User: How can a minibinder grip a site made of exposed hydrocarbon, small residues and scattered charges?

Model: It has to cover the greasy patches without stranding polar groups away from water. That is the problem on this target, a DUF6484 domain-containing protein from Pseudomonadota. Every structure and outcome here is a model's prediction, not a laboratory measurement.

User: The target sequence is: MSRTANKRASRPESEQTTGATLLRPLLNAPTTPIEHAPTAPGVIIGELLAIAHDRRTPLVVYPGQPGTAALAALTVVDLHGAHIGRRVTLMFEGADPAKPIIMGVLQEREDWPLAERPVQVEIDADGERMVIGAQEQMVLRCGKASITLTKAGKVLIQGAYVLSRSTGVNRIKGGSVQLN

The starting binder is: SDEEDAEYVGPLIAGLVSEDPKEKEKYKKELKKQSSSFLKALVAYMEARKGYPAYKEAYKYALKVYKEKVKEEQ

The predicted pose of the binder on its target:
């Protein structure tokens, strides 16, 4: 069966002896090896399907994988919830198709040119608790809103609008409380 | 957006095709709790991705659940 892509560089192979078969111009059903361009080493493109909560284990899927269940993967890059659903580049431990290693997360094409995203920091503590500390000062800031913790023990909450709401007790205690 | 839906949907699909029978049943029950409109969107999302074995397998079950949910609502 001949190739329908008549363009180019597609050609086939030998007629009847060992050797590269050229595609016709031509033309017979081939029984010989098709001439191939040298293959470059490839990577497998898969999808990050989930990150298991227990141990932050990435689960991936890819075309041609063994079985239907998502595969637990190792990763050489940090993975976050926003990466779920994105395509990932995969290599395999010991060439075992059941042991993928995530080598990277493909960036999605939005707008080329100057669409620089802001700096994003994502912290995900797996289970028990997260402790973030600094010796002098910590600041969480978004525009005009901020929360500042100081070494002296001040907690400053500033913003154009501050809401404190709970379905249970909302307790405020101090030596004095000033309102307006 | 489709990306935020993938963050929710991915773990659900992983559970639906899990080799652990307890996990699979957990997520099958979770799937049955969803509205018919969510199930319709989910089925379409999975159908577009049937090139992956996990999505193909999950799609079959999600479609069954969707059809059953629609009958219950009629």
């Amino acid at each position: 069966m001949s190739r329908t892509a008549n363009k180019r560089a597609s050609r086939p192979e030998s007629e009847q002896t060992t050797g590269a078969t050229l595609l016709r111009p031509l033309l017979n059903a081939p029984t010989t090896p098709i001439e191939h361009a040298p293959t470059a080493p490839g990577v497998i493109i898969g999808e990050l399907l989930a990150i298991a909560h227990d141990r932050r284990t990435p689960l991936v899927v890819y075309p041609g994988q063994p079985g239907t269940a998502a595969l637990a993967a190792l990763t050489v890059v940090d993975l976050h919830g926003a990466h779920i659903g994105r395509r990932v580049t995969l290599m395999f431990e010991g060439a075992d198709p059941a042991k993928p290693i995530i080598m990277g997360v493909l960036q999605e094409r939005e707008d080329w040119p100057l669409a620089e995203r802001p700096v994003q920091v994502e912290i995900d503590a797996d289970g028990e608790r997260m402790v973030i500390g600094a010796q002098e000062q910590m600041v969480l800031r978004c525009g005009k809103a901020s929360i500042t913790l100081t070494k002296a023990g001040k907690v400053l909450i500033q913003g154009a609008y501050v809401l404190s709401r709970s379905t249970g007790v909302n307790r405020i205690k101090g030596g004095s409380v000033q309102l307006n | 957006s489709d990306e935020e839906d993938a963050e929710y949907v991915g773990p659900l699909i992983a559970g639906l095709v899990s080799e652990d029978p307890k996990e699979k049943e957990k997520y099958k029950k979770e799937l049955k709790k969803q509205s018919s409109s969510f199930l319709k969107a989910l089925v379409a999302y999975m159908e577009a991705r049937k090139g992956y074995p996990a999505y193909k397998e999950a799609y079959k079950y999600a479609l069954k659940v969707y059809k059953e949910k629609v009958k219950e609502e009629q």

Each variant is compared with the parent, the best design so far. What happens with E3→L, E7→V and R49→Y? Binder E3 has no steady contact, E7 lies against target G81 and I84 and hydrogen-bonds to the A82 backbone, and R49 grazes target E47.

Model: The variant ranks far worse, with no reliable placement on the target. Valine cannot make E7's hydrogen bond, which may contribute, but the three replacements cannot be separated.

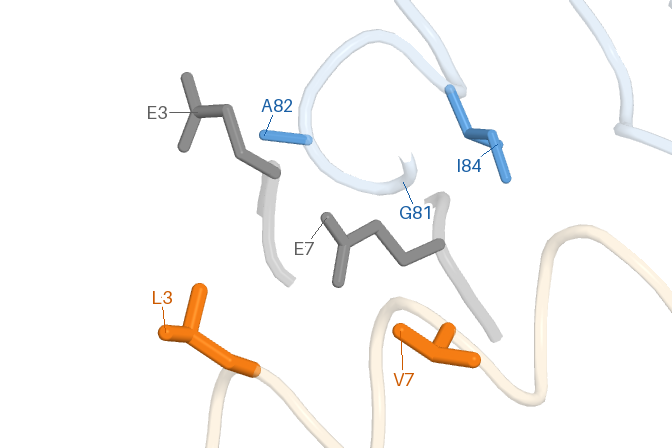
E7→V and E3→L are overlaid on the parent's pose near target G81, A82 and I84, with old side chains gray, new ones orange and target residues blue. Dashes in these pictures mark polar contacts in a single prediction; only those that persist from model to model count as bonds in the text.

User: What about D5→N, A41→D and E57→A? Of these, only E57 steadily touches the target, at T68.

Model: They are predicted to strengthen binding greatly, and all three enter the parent. The binder shifts, A57 still meets target T68, and binder A54 reaches target V61. N5 and D41 make no steady contact. Trimming the glutamate may let its helix settle closer, though that effect is not isolated.

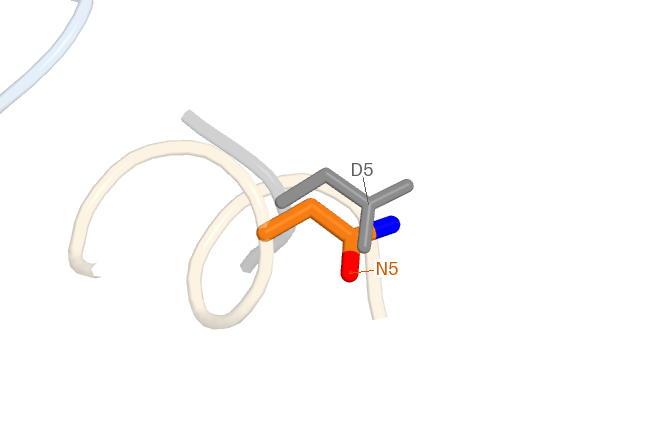
D5→N is shown, with no target residue near enough to draw.

User: And A6→V, A14→V and Y52→M? Binder A6 skims target I84 and G85, A14 rests on L49, and Y52 covers V61, Y62 and P63.

Model: This variant ranks worse. M52 keeps the tyrosine's partners and V14 adds target L59, but V6 has no steady contact. The pose moves, and although binder R49 pairs with target E47, binder E7 loses its hold. Extra bulk may displace the first helix.

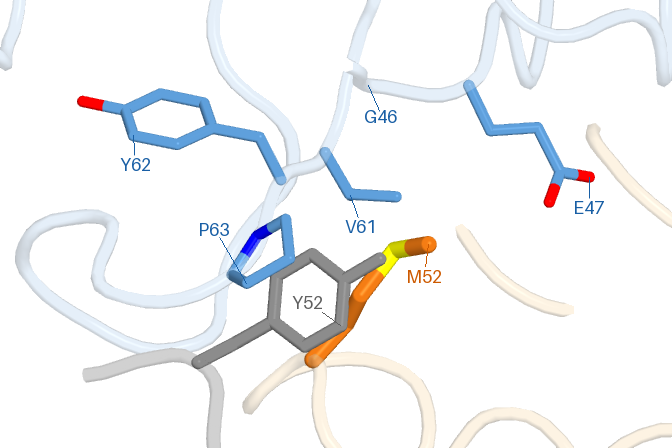
Y52→M is shown with target G46, E47, V61, Y62 and P63.

User: How do A14→M, E19→K and Y52→L fare? The old residues touch target L49, A69 and the V61–P63 stretch, respectively.

Model: The predicted complex is strongly destabilized, and no dependable pose emerges. Crowding at 14, reversed charge at 19 or the lost ring at 52 could each be responsible.

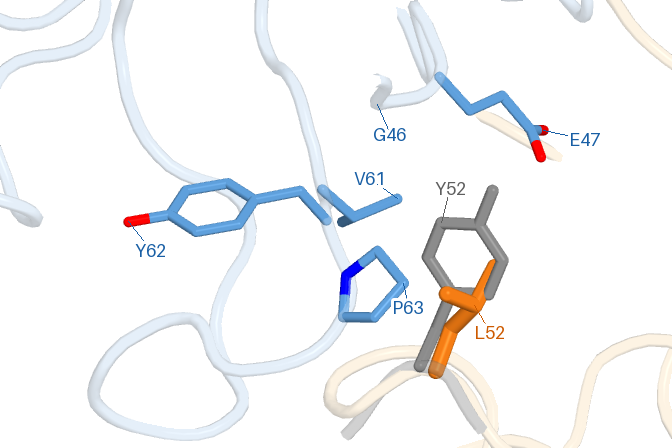
Y52→L is overlaid on the parent's pose beside target G46, E47, V61, Y62 and P63.

User: Binder P11 sits against target A50. What does P11→L do?

Model: It is predicted to stabilize the complex and is carried forward. L11 touches both A50 and H53 on the target. As the pose shifts, binder E3 hydrogen-bonds to the target G81 backbone and binder R49 forms a salt bridge with target E47, while binder E7 loses its bond to A82. Leucine probably helps by reaching farther and by restoring the helical backbone NH that proline lacks.

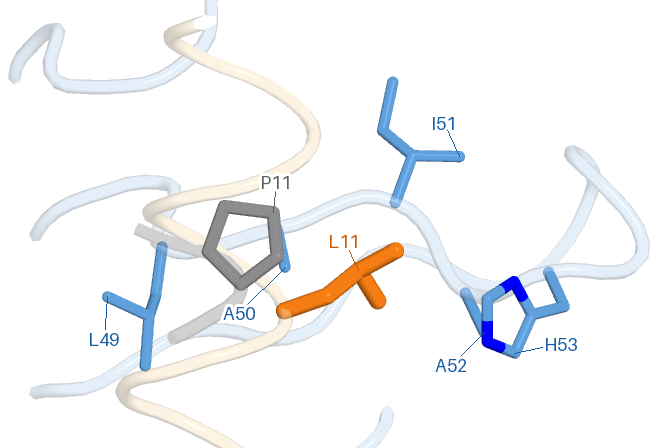
P11→L is shown with target L49, A50, I51, A52 and H53.

User: What of L11→Q, Y52→I and A54→F? L11 contacts target A50 and H53, Y52 covers V61 through P63, and A54 meets V61.

Model: The ranking is far worse. Q11 hydrogen-bonds to target H53 and the I51 backbone, I52 keeps the same partners, and F54 spreads across L49, V61 and T68 through A70. Yet binder A14 leaves target L49, and V17 leaves A69. The phenyl ring may wedge the first helix away, offsetting the new contacts.

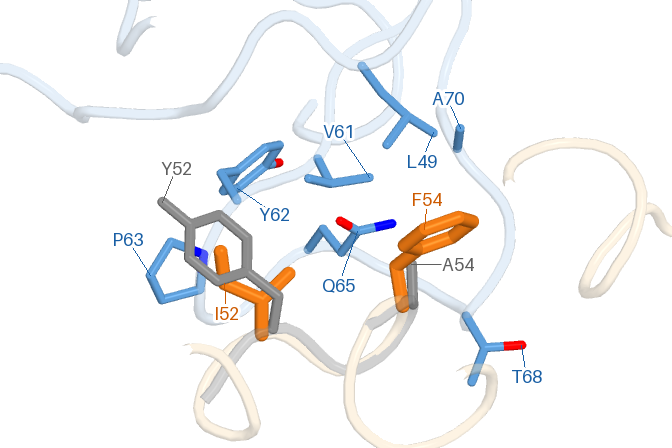
Y52→I and A54→F are shown with target L49, V61, Y62, P63, Q65, T68 and A70, the old binder overlaid on the new pose.

User: Binder I13 leans on target L49. What about I13→H?

Model: Predicted binding weakens sharply. H13 still touches L49, but binder L11, A14 and V17 lose contact with target A50, L49 and T68, respectively. A flat, polar imidazole probably fits against leucine less well than isoleucine does, unsettling the neighboring helix turns.

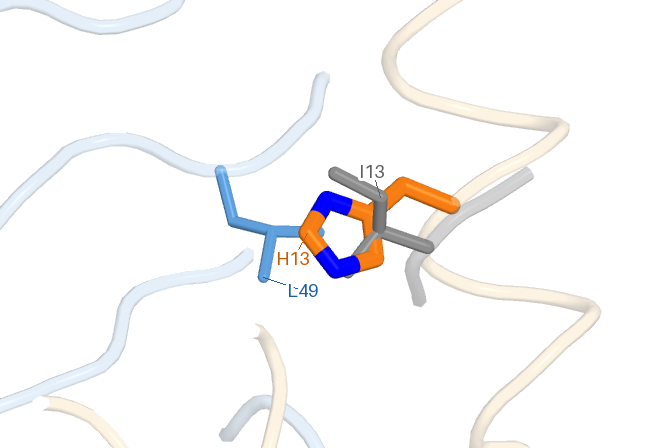
I13→H is shown beside target L49.

User: And A14→V, A54→W and Y55→F? A14 touches target L49 and A54 touches V61, while Y55 lies against both and hydrogen-bonds to E47.

Model: This combination ranks far worse and cannot be placed with confidence. Enlarging two alanines may overfill the interface, and phenylalanine lacks the hydroxyl that bonds to target E47.

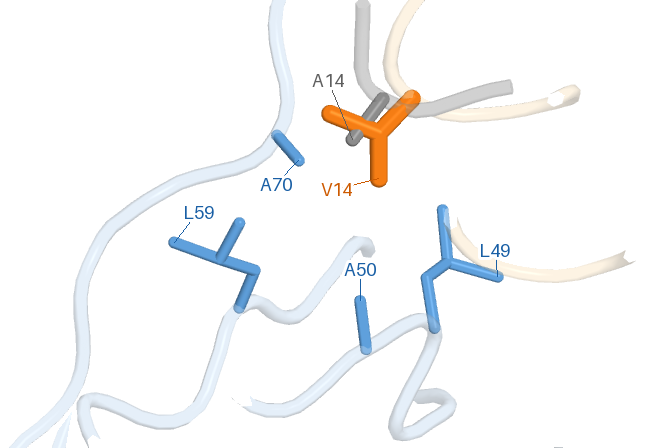
A14→V is shown with target L49, A50, L59 and A70.

User: What happens with A14→T, Y45→F and P53→D? A14 rests on target L49, Y45 brushes E47 and G85, and P53 nestles against P63, Q65 and T68.

Model: They are predicted to destabilize the complex severely. In the shifted pose, T14 and D53 only graze the target, F45 has no steady contact, and binder L11, V17 and A57 each lose a partner. Polar groups at 14 and 53 may suit these closely covered spots poorly.

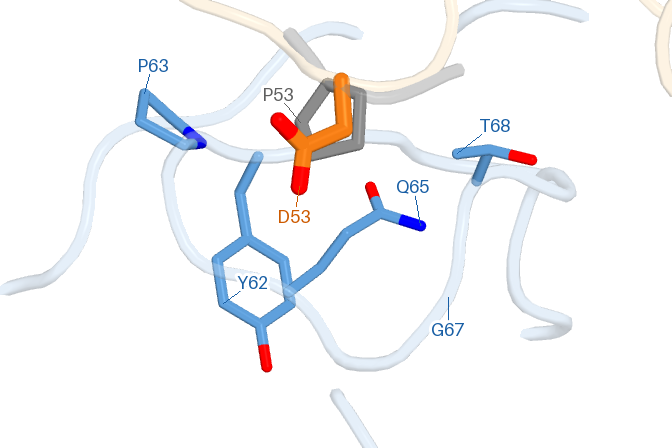
P53→D is shown with target Y62, P63, Q65, G67 and T68.

User: How does Y52→R compare, given that the tyrosine covers target V61, Y62 and P63?

Model: It ranks worse. R52 makes a salt bridge with target E47 but abandons that patch. The binder shifts, and its L11 and A14 slip off target A50 and L49. An exposed ion pair apparently does not repay the lost ring packing.

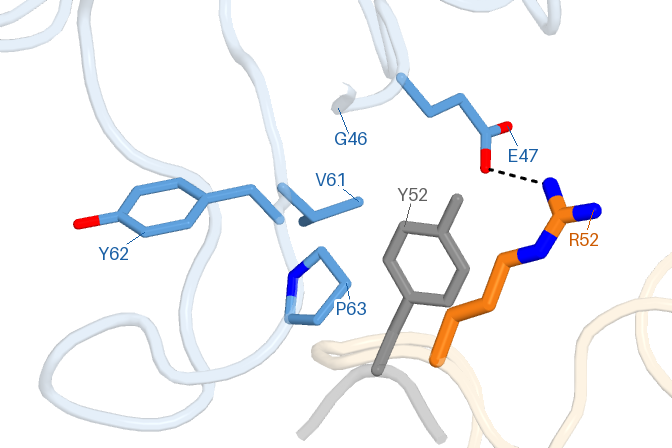
Y52→R is shown with target G46, E47, V61, Y62 and P63.

User: What about I13→F, Y52→F and A54→N? The old residues contact target L49, V61 through P63, and V61, respectively.

Model: Binding is predicted to be much weaker. F13 stays on L49, F52 loses V61, and N54 trades V61 for a hydrogen bond to the target T68 backbone. Binder A14 and V17 also disengage. Poorer coverage of the target's nonpolar surface is a plausible cause.

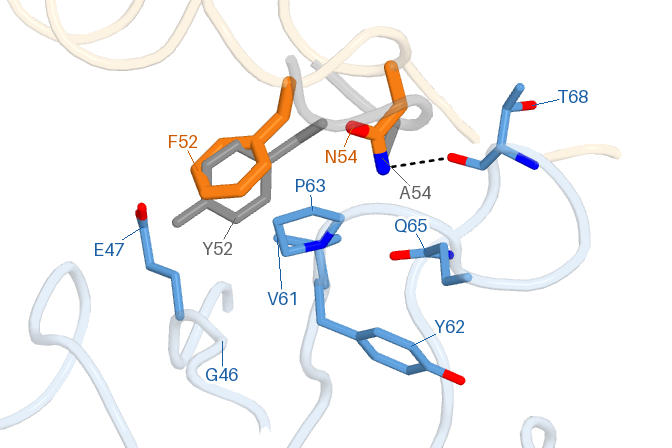
Y52→F and A54→N are shown with target G46, E47, V61, Y62, P63, Q65 and T68.

User: Binder G51 just brushes target P63. What does G51→D do?

Model: The ranking is essentially unchanged, so the parent stays. D51 skims target P63 and G64, and binder Y45 picks up target W112. This loop position is probably exposed enough to keep a carboxylate hydrated.

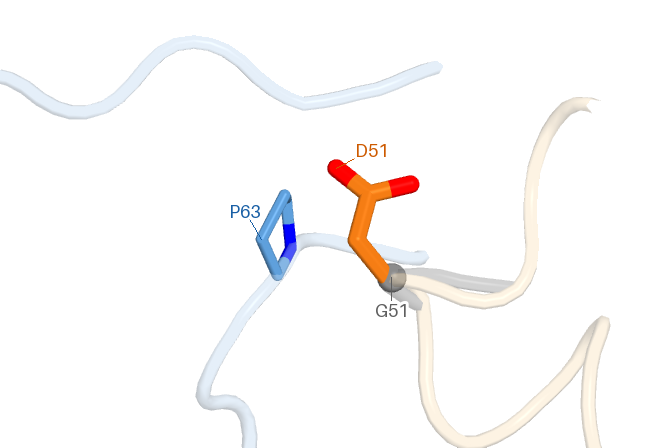
G51→D is shown near target P63, with the old binder overlaid on the new pose.

User: And A6→I, G10→W and Y55→N? A6 grazes target I84, G10 grazes L49 and A50, and Y55 hydrogen-bonds to E47 while covering L49 and V61.

Model: A large destabilization is predicted, leaving no trustworthy pose. Tryptophan may not fit where glycine faces the target, and asparagine is probably too short to do the tyrosine's job.

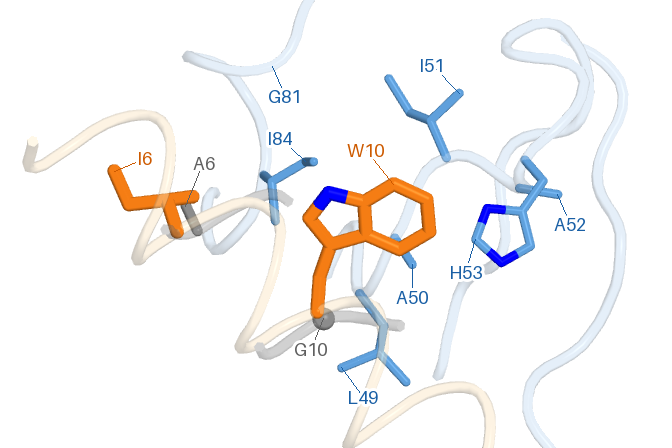
G10→W and A6→I are overlaid on the parent's pose near target L49 through H53, G81 and I84.

User: How do N5→D, E19→P and K50→S fare? E19 touches target A69, and the other two have no steady partner.

Model: The variant ranks better and becomes the parent, restoring the original D5. P19 stays on target A69, while D5 and S50 remain unengaged. Binder E7 gains a salt bridge with target R56, and V17 and P53 lose target T68 and P63, respectively. That bridge also appears in poorer variants, so the contacts do not clearly explain the gain. Proline may stiffen the loop.

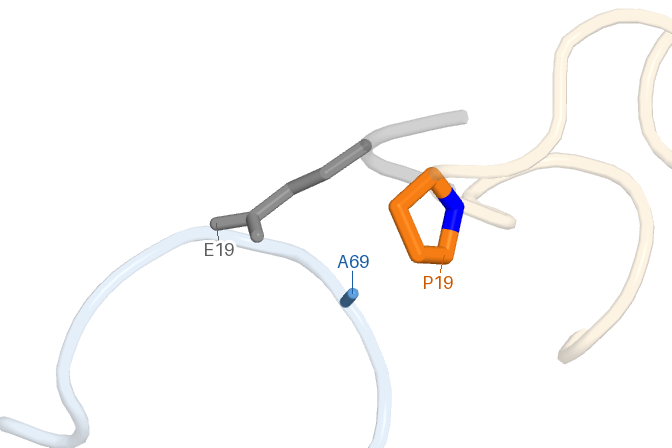
E19→P is shown beside target A69.

User: What of E3→L, G10→T and P53→I? E3 hydrogen-bonds to target H80 and touches G81 and A82, G10 skims L49 and A50, and P53 meets Q65 and T68.

Model: They rank far worse, with no credible pose. Losing the hydrogen bond, crowding position 10 or removing proline from the start of a helix could each contribute.

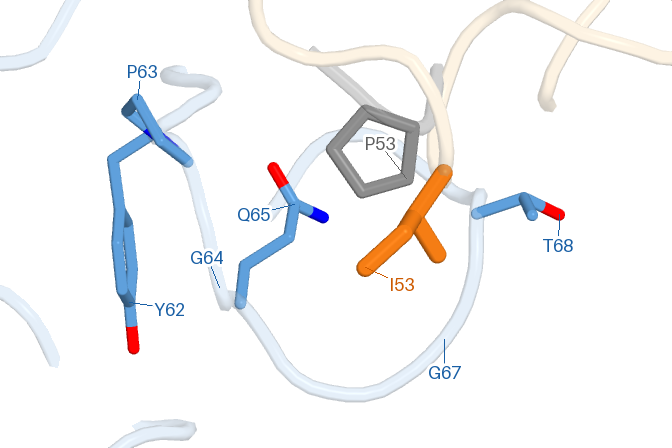
P53→I is overlaid on the parent's pose near target Y62, P63, G64, Q65, G67 and T68.

User: Which design comes out best, and what does this target want?

Model: The best carries P11→L, E19→P, A41→D, K50→S and E57→A. It ranks far better than the start and has a confidently predicted interface.

Its sequence is: SDEEDAEYVGLLIAGLVSPDPKEKEKYKKELKKQSSSFLKDLVAYMEARSGYPAYKAAYKYALKVYKEKVKEEQ

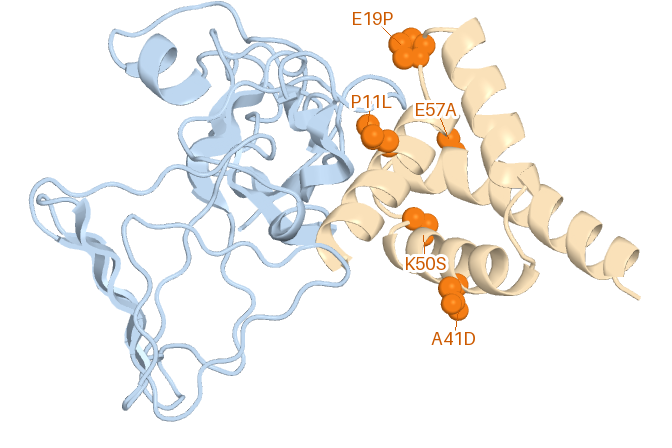
The final complex is shown with the target pale blue, the binder pale orange and side chains that differ from the start as orange spheres.

The predictions favor close nonpolar coverage of target L49, A50 and V61 through P63. Single replacements give the clearest support, pointing to leucine at binder position 11, isoleucine at 13 and tyrosine at 52.

With less certainty, they favor small binder residues at 10, 14, 54 and 57, prolines at 19 and 53, and V17 against target A69. Polar anchors complete the modelled interface: binder E3 with target H80, E7 with R56, and R49 and Y55 with E47.

They disfavor bulk where the binder's helices lie close to the target, and giving up nonpolar packing for a new hydrogen bond or salt bridge.